Engineer: The target is an FHA domain-containing protein from Verrucomicrobiota.

Target sequence: MAETSSHRRSEATVPTLIVAARRERDVRPHRLQQIEGAGAPRLIPLDREEFVMGRDEAANIRINSARASRRHALIRRHEEGFELLDNESRNGVLLNGLKVYSAVLRDGDVVQVADGVFVYHES

Starting binder: MDADERRWRAAIEELSREGGDRVRIEAERLIDAYRQARSGEDAEEMRAAIDRFFDRTRELLEAQAQ

Here is the predicted structure of the unmutated complex.
Amino acid sequence: MAETSSHRRSEATVPTLIVAARRERDVRPHRLQQIEGAGAPRLIPLDREEFVMGRDEAANIRINSARASRRHALIRRHEEGFELLDNESRNGVLLNGLKVYSAVLRDGDVVQVADGVFVYHES
Amino acid sequence: MDADERRWRAAIEELSREGGDRVRIEAERLIDAYRQARSGEDAEEMRAAIDRFFDRTRELLEAQAQ
Repeated sequence: MAETSSHRRSEATVPTLIVAARRERDVRPHRLQQIEGAGAPRLIPLDREEFVMGRDEAANIRINSARASRRHALIRRHEEGFELLDNESRNGVLLNGLKVYSAVLRDGDVVQVADGVFVYHES
Repeated sequence: MDADERRWRAAIEELSREGGDRVRIEAERLIDAYRQARSGEDAEEMRAAIDRFFDRTRELLEAQAQ
């Protein structure tokens, strides 16, 4: 029946299949799941092109911690997902416990900015 | 301690020697979440996520060594 696997049905042309698949997946944005730090637990849909993570009140993802720089890190759209960047922060950004200056995020990656700990989800 | 947790602890020791103690801390956070999932499908999803975390961390460490 029509509701079987989304393994790309063969009845549609390639452009049509791409558009349909994108619409279903693109409607559900990737997310950050905050599991530690002030404000946890919370789920943050990544529904913008860029998110500033930091202590600043204007940050898209506010990290309420004295250890956070005002504009500590950026999460920026990169192709079908997101890229994490250290924005010249004082204390650095960790990905799976490793200091990084930039990295393309993958499902299950653990981002830490100061006391905030976030799991990145693609679905 | 079950077999998955023994395997994960061995991976932590391996990866934290090169990546430092923060790798251990992050891995333990995920393992704690696995323990709290408690049941069937959630536990399986968390197990898979933890295995991906270790594979990804090895990849990152290898990239940094180059």

Analyst: All structures and binding effects here are computed predictions, not experimental measurements.

Engineer: What does L60F do in the first trial?

Analyst: It is predicted to diminish binding sharply. L60, in the binder's third helix, rests against the target's loop residues L95 and L98. With phenylalanine, no reliable binding arrangement emerges, suggesting that the ring fits this hydrophobic spot poorly.

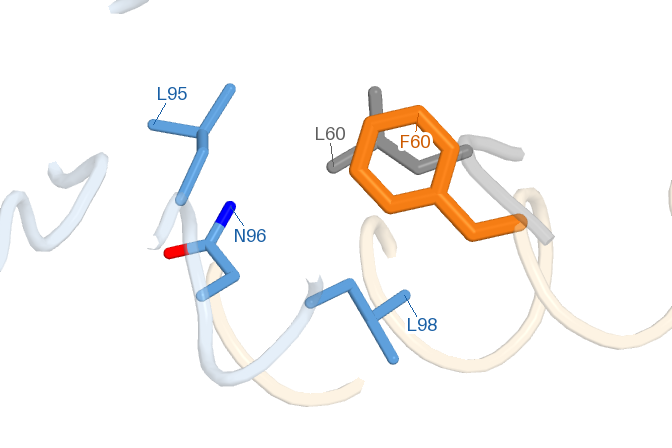
L60F near target L95, N96 and L98, with the old side chain gray, the new one orange and target residues blue. The close-ups each come from a single predicted structure, whose polar contacts are dashed; only those that persist from model to model count as bonds in the text.

Engineer: How about R29Q+L30Y+R56Q+L60Q?

Analyst: It underperforms the starting design badly in silico. Originally, the binder's R29 and R56 form salt bridges with target E36 and D109, while its L30 and L60 meet hydrophobic side chains. The variant removes both charges and both leucines and cannot be placed reliably, so no single mutation can be blamed.

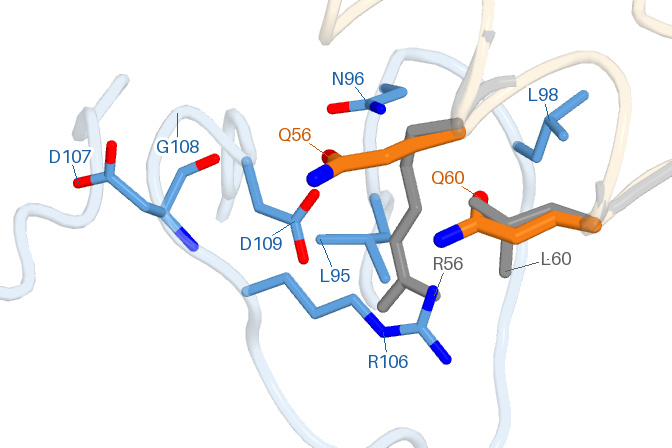
R56Q and L60Q laid onto the earlier pose, near target L95, L98, R106 and D109.

Engineer: And L15F+R22A+E26F+E59G?

Analyst: This variant is predicted to bind more weakly. In the second helix, binder position 22 moves from target G97 to Q112, and position 26 from N96 and G97 to V110 and V119. E59G removes a salt bridge to target R106, while position 15 makes no lasting contact either way. The binder shifts and also loses its R52 salt bridge to target D107, which may contribute.

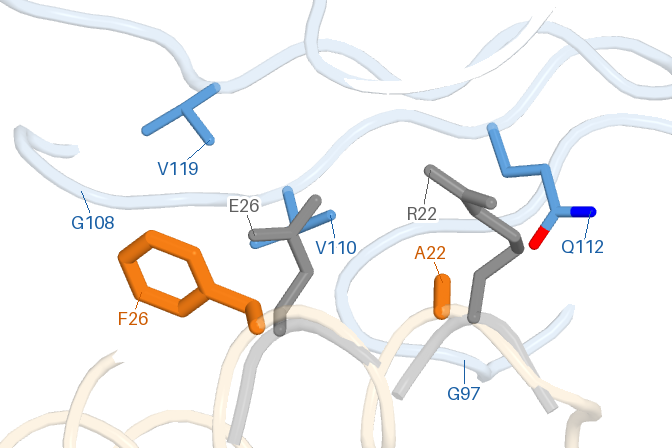
E26F and R22A near target G97, V110, Q112 and V119, with the old binder laid onto the new pose.

Engineer: What happens with F53D?

Analyst: Predicted binding drops steeply, leaving no dependable pose. The binder's F53, in the third helix, lies against target N96 and V110. Aspartate probably fails to cover that surface and brings a charge that is costly to bury.

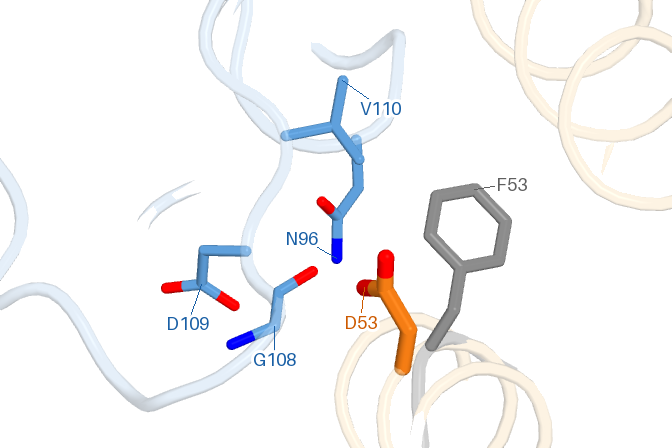
F53D laid onto the earlier pose, near target N96, D109 and V110.

Engineer: What about F53Y+R56E+E59S+L61D?

Analyst: It is predicted to bind far more weakly, and its placement is uncertain. R56E puts a negative charge where arginine paired with target D109, E59S gives up the bridge to target R106, and L61D replaces a hydrophobic partner of target L98 with an acid. Those could explain the loss, so tyrosine at binder position 53 cannot be judged separately.

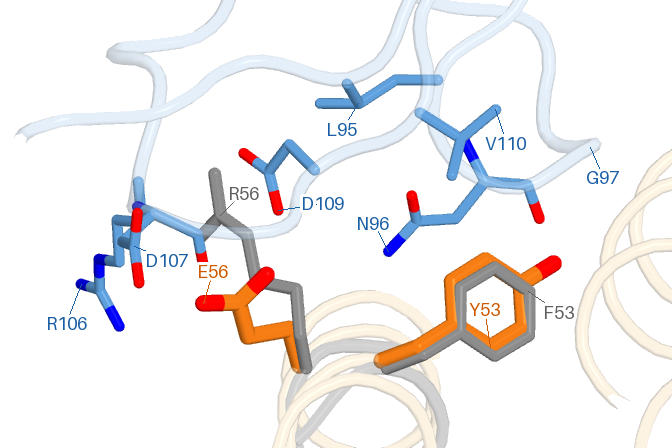
R56E and F53Y laid onto the earlier pose, near target N96, R106, D109 and V110.

Engineer: How does F53K fare?

Analyst: It underperforms heavily in silico, again without a trustworthy pose. With either charge faring poorly, I infer that the surface at target N96 and V110 prefers a broad, nonpolar partner.

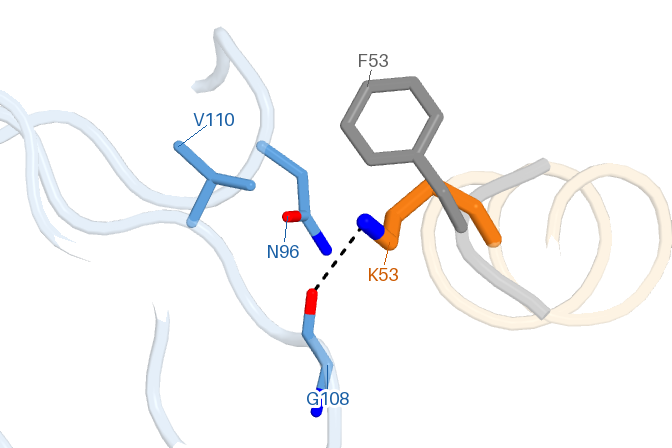
F53K near target N96, G108 and V110.

Engineer: What does E26F do alone?

Analyst: It is predicted to diminish binding. The ring keeps glutamate's contacts with target N96 and G97 and adds V110 and Q112, so the contacts alone don't explain the decline. A polar side chain may better suit the neighboring amides.

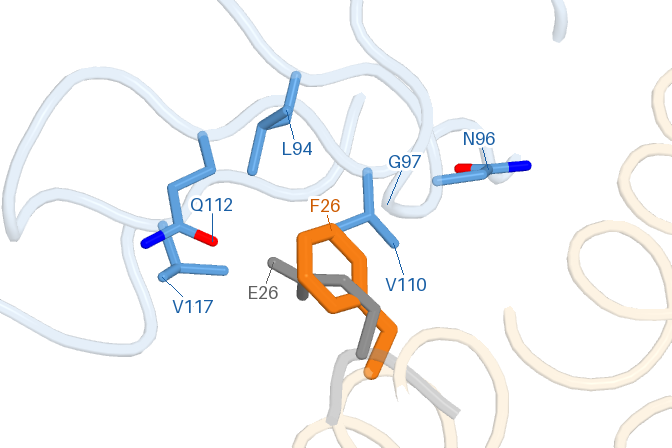
E26F near target N96, G97, V110 and Q112.

Engineer: And L60W?

Analyst: A large loss of binding is predicted, with no credible pose. Like phenylalanine, tryptophan is hydrophobic but bulkier than leucine, so the space beside target L95 and L98 seems to be selective for shape.

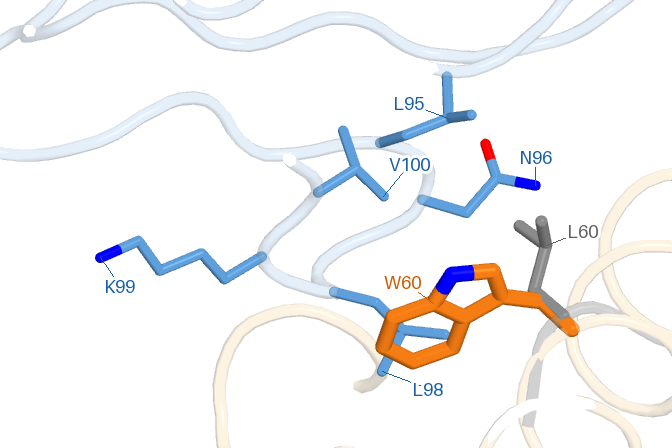
L60W laid onto the earlier pose, near target L95, L98 and V100.

Engineer: What comes of A49I?

Analyst: It outperforms the starting design in silico and becomes the running best. The binder's A49, in the third helix, has no lasting target contact, whereas isoleucine reaches the target's R22. It may gain by lying against that arginine's aliphatic stem.

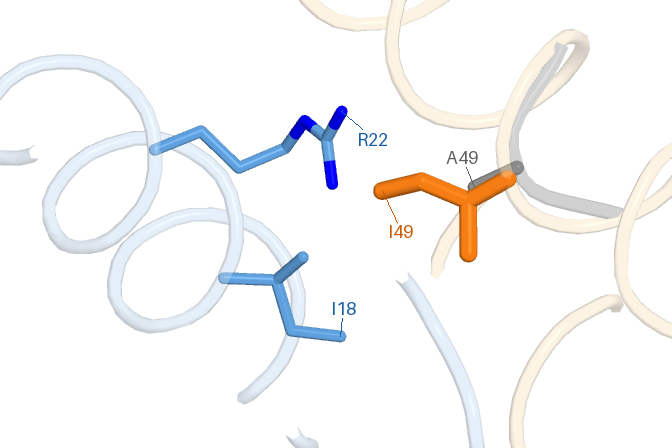
A49I near target I18 and R22, with the old binder laid onto the new pose.

Engineer: On that background, what does E26Q do?

Analyst: It is predicted to boost binding, and joins A49I in the running best. Glutamine keeps the contact with target N96 and adds a hydrogen bond to Q112 on a target strand. Its amide is about glutamate's size but is neutral and can donate as well as accept hydrogen bonds, which plausibly suits this spot.

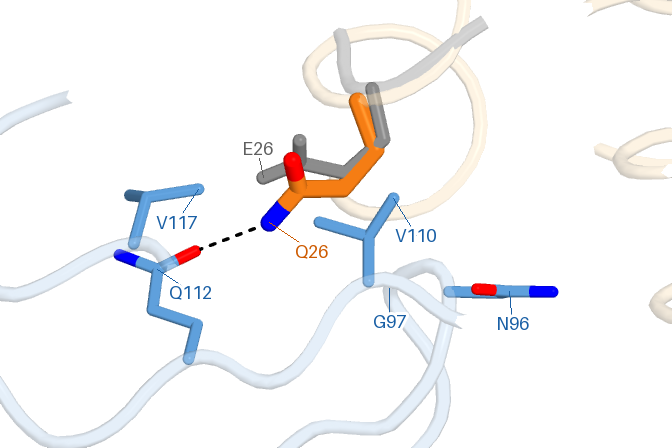
E26Q near target N96, V110 and Q112.

Engineer: How about E41S+D42Y+E45I+L60Q?

Analyst: It underperforms the running best by a wide margin in silico and has no reliable pose. The three binder acids, early in the third helix, form salt bridges with target R23 in the running best. The variant removes them and puts a polar group where L60 met target L95 and L98. Either change could be responsible.

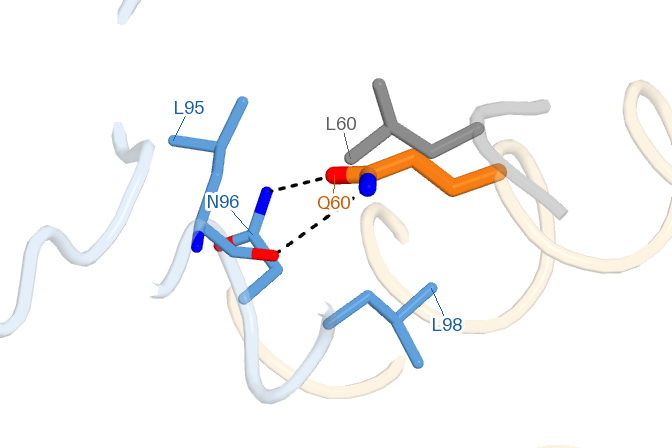
L60Q near target L95, N96 and L98.

Engineer: And D55E?

Analyst: Predicted binding is essentially unchanged, so the running best stands. Neither acid at this third-helix position keeps a contact with the target.

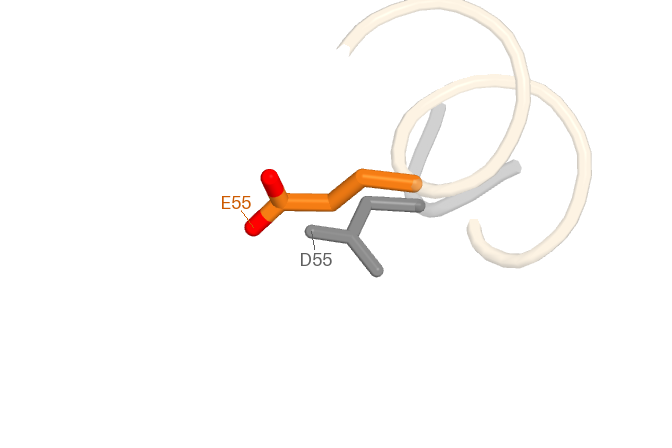
D55E, with no target residue close enough to be drawn.

Engineer: What about V23I+Q26H+R38Q+L60F?

Analyst: Much weaker binding is predicted, with no dependable placement. The mutations alter the binder's V23 against target G97 and L98, its Q26 hydrogen bond to target Q112, and its loop residue R38, which only grazes target T13. L60F was very damaging alone in the starting design and may be enough to explain this.

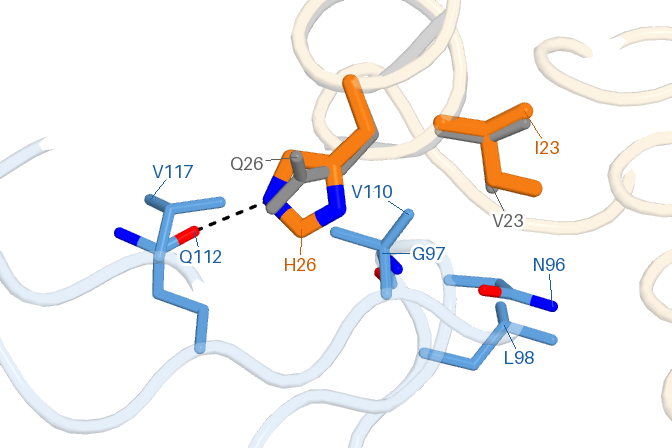
Q26H and V23I near target N96, G97, L98 and Q112.

Engineer: Does L61I change anything?

Analyst: It performs about level with the running best in silico and is not kept. Both side chains touch target L98, so this third-helix position appears to tolerate a different branching pattern.

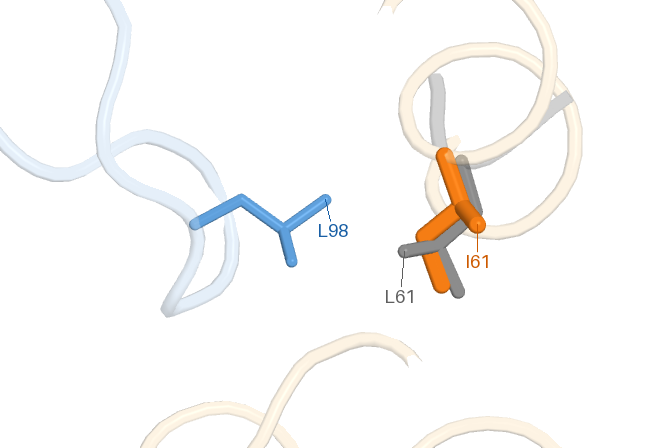
L61I beside target L98.

Engineer: What does D21P+R22L+A33L+D55E do?

Analyst: It is predicted to bind more tightly, and all four mutations enter the running best. The binder's L22 keeps arginine's contacts with target L94 and G97, now without a charge. Its L33, also in the second helix, meets target I35, where alanine touched P15. Positions 21 and 55 make no lasting contacts before or after, and D55E alone was neutral. Better hydrophobic matching is plausible, as is proline steadying the start of the helix, but none of these is isolated.

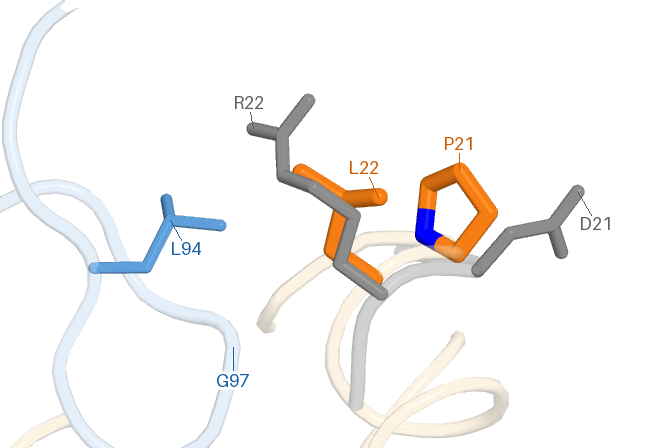
R22L and D21P near target L94 and G97.

Engineer: How does A11L fare?

Analyst: It leaves predicted binding about the same and is not carried forward. This position in the binder's first helix does not engage the target with either side chain.

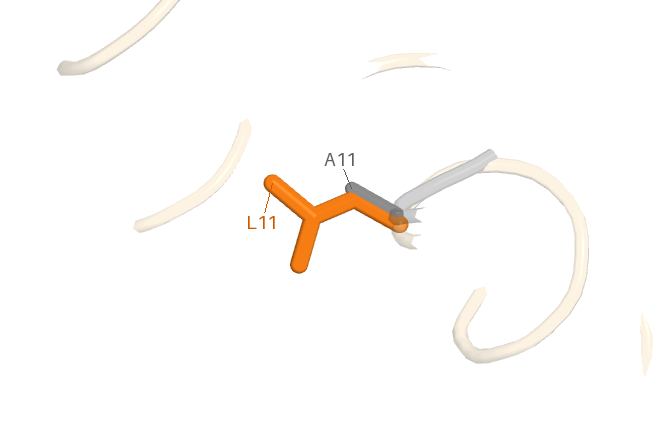
A11L, with no target residue close enough to be drawn.

Engineer: And E18R?

Analyst: In silico it roughly matches the running best, which stays. The charge reverses, but neither residue at this first-helix position holds a target contact.

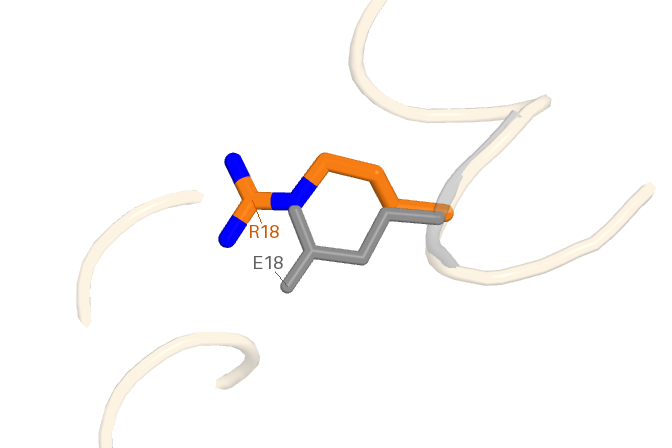
E18R, with no target residue close enough to be drawn.

Engineer: What happens with V23A+R29N+L33T+Q64S?

Analyst: It is predicted to diminish binding greatly. The binder's A23 loses valine's contact with target L98 and only brushes N96 and G97. Its N29 just skims target E36, giving up arginine's salt bridge there, the hydrogen bond to Q112 and the contact with V117. Binder T33 leaves target I35, and S64 loses glutamine's faint contacts around target K99. Even the binder's unchanged F53 comes off target V110. The smaller side chains probably loosen the interface together.

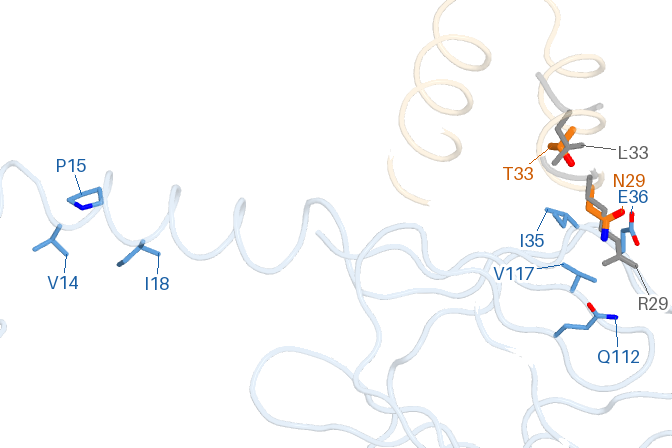
R29N and L33T near target I35, E36, Q112 and V117.

Engineer: Which design is best overall?

Analyst: It is the one carrying D21P+R22L+E26Q+A33L+A49I+D55E. It far outperforms the starting design in silico, and its interface is predicted with confidence, although I49's earlier contact with target R22 is not part of it.

Final binder: MDADERRWRAAIEELSREGGPLVRIQAERLIDLYRQARSGEDAEEMRAIIDRFFERTRELLEAQAQ

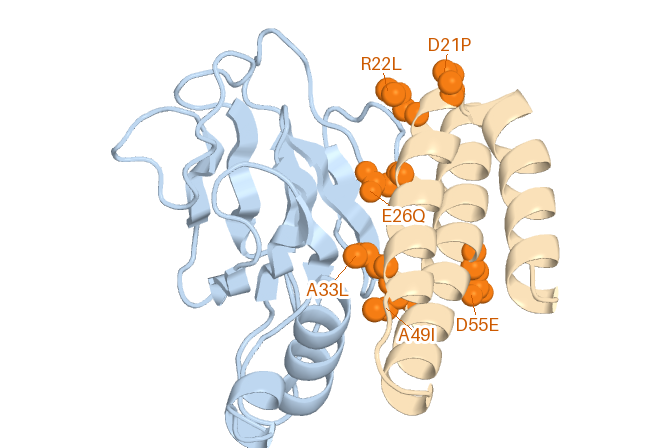
The final complex, with the target pale blue, the binder pale orange and side chains that differ from the start as orange spheres.

Engineer: So what does this target want from a binder?

Analyst: The predictions favor nonpolar side chains from the second and third helices covering the target's L94 to L98 loop and nearby strands. The clearest preferences are binder F53 against target N96 and V110, and binder L60 against L95 and L98. Binder L22, V23, L30, L33 and leucine or isoleucine at 61 extend that coverage. Isoleucine is also favored over alanine at binder position 49.

Among polar residues, the predictions favor binder Q26, hydrogen bonding to target Q112. The best design also keeps binder T57 bonded to target N96, and binder R29, R52 and R56 paired with target E36, D107 and D109, though none of these is tested alone.

The predictions argue against charges at binder position 53, phenylalanine or tryptophan at 60, phenylalanine at 26, and shrinking several contact residues at once. Single mutations away from the interface, at 11, 18 and 55, make little predicted difference.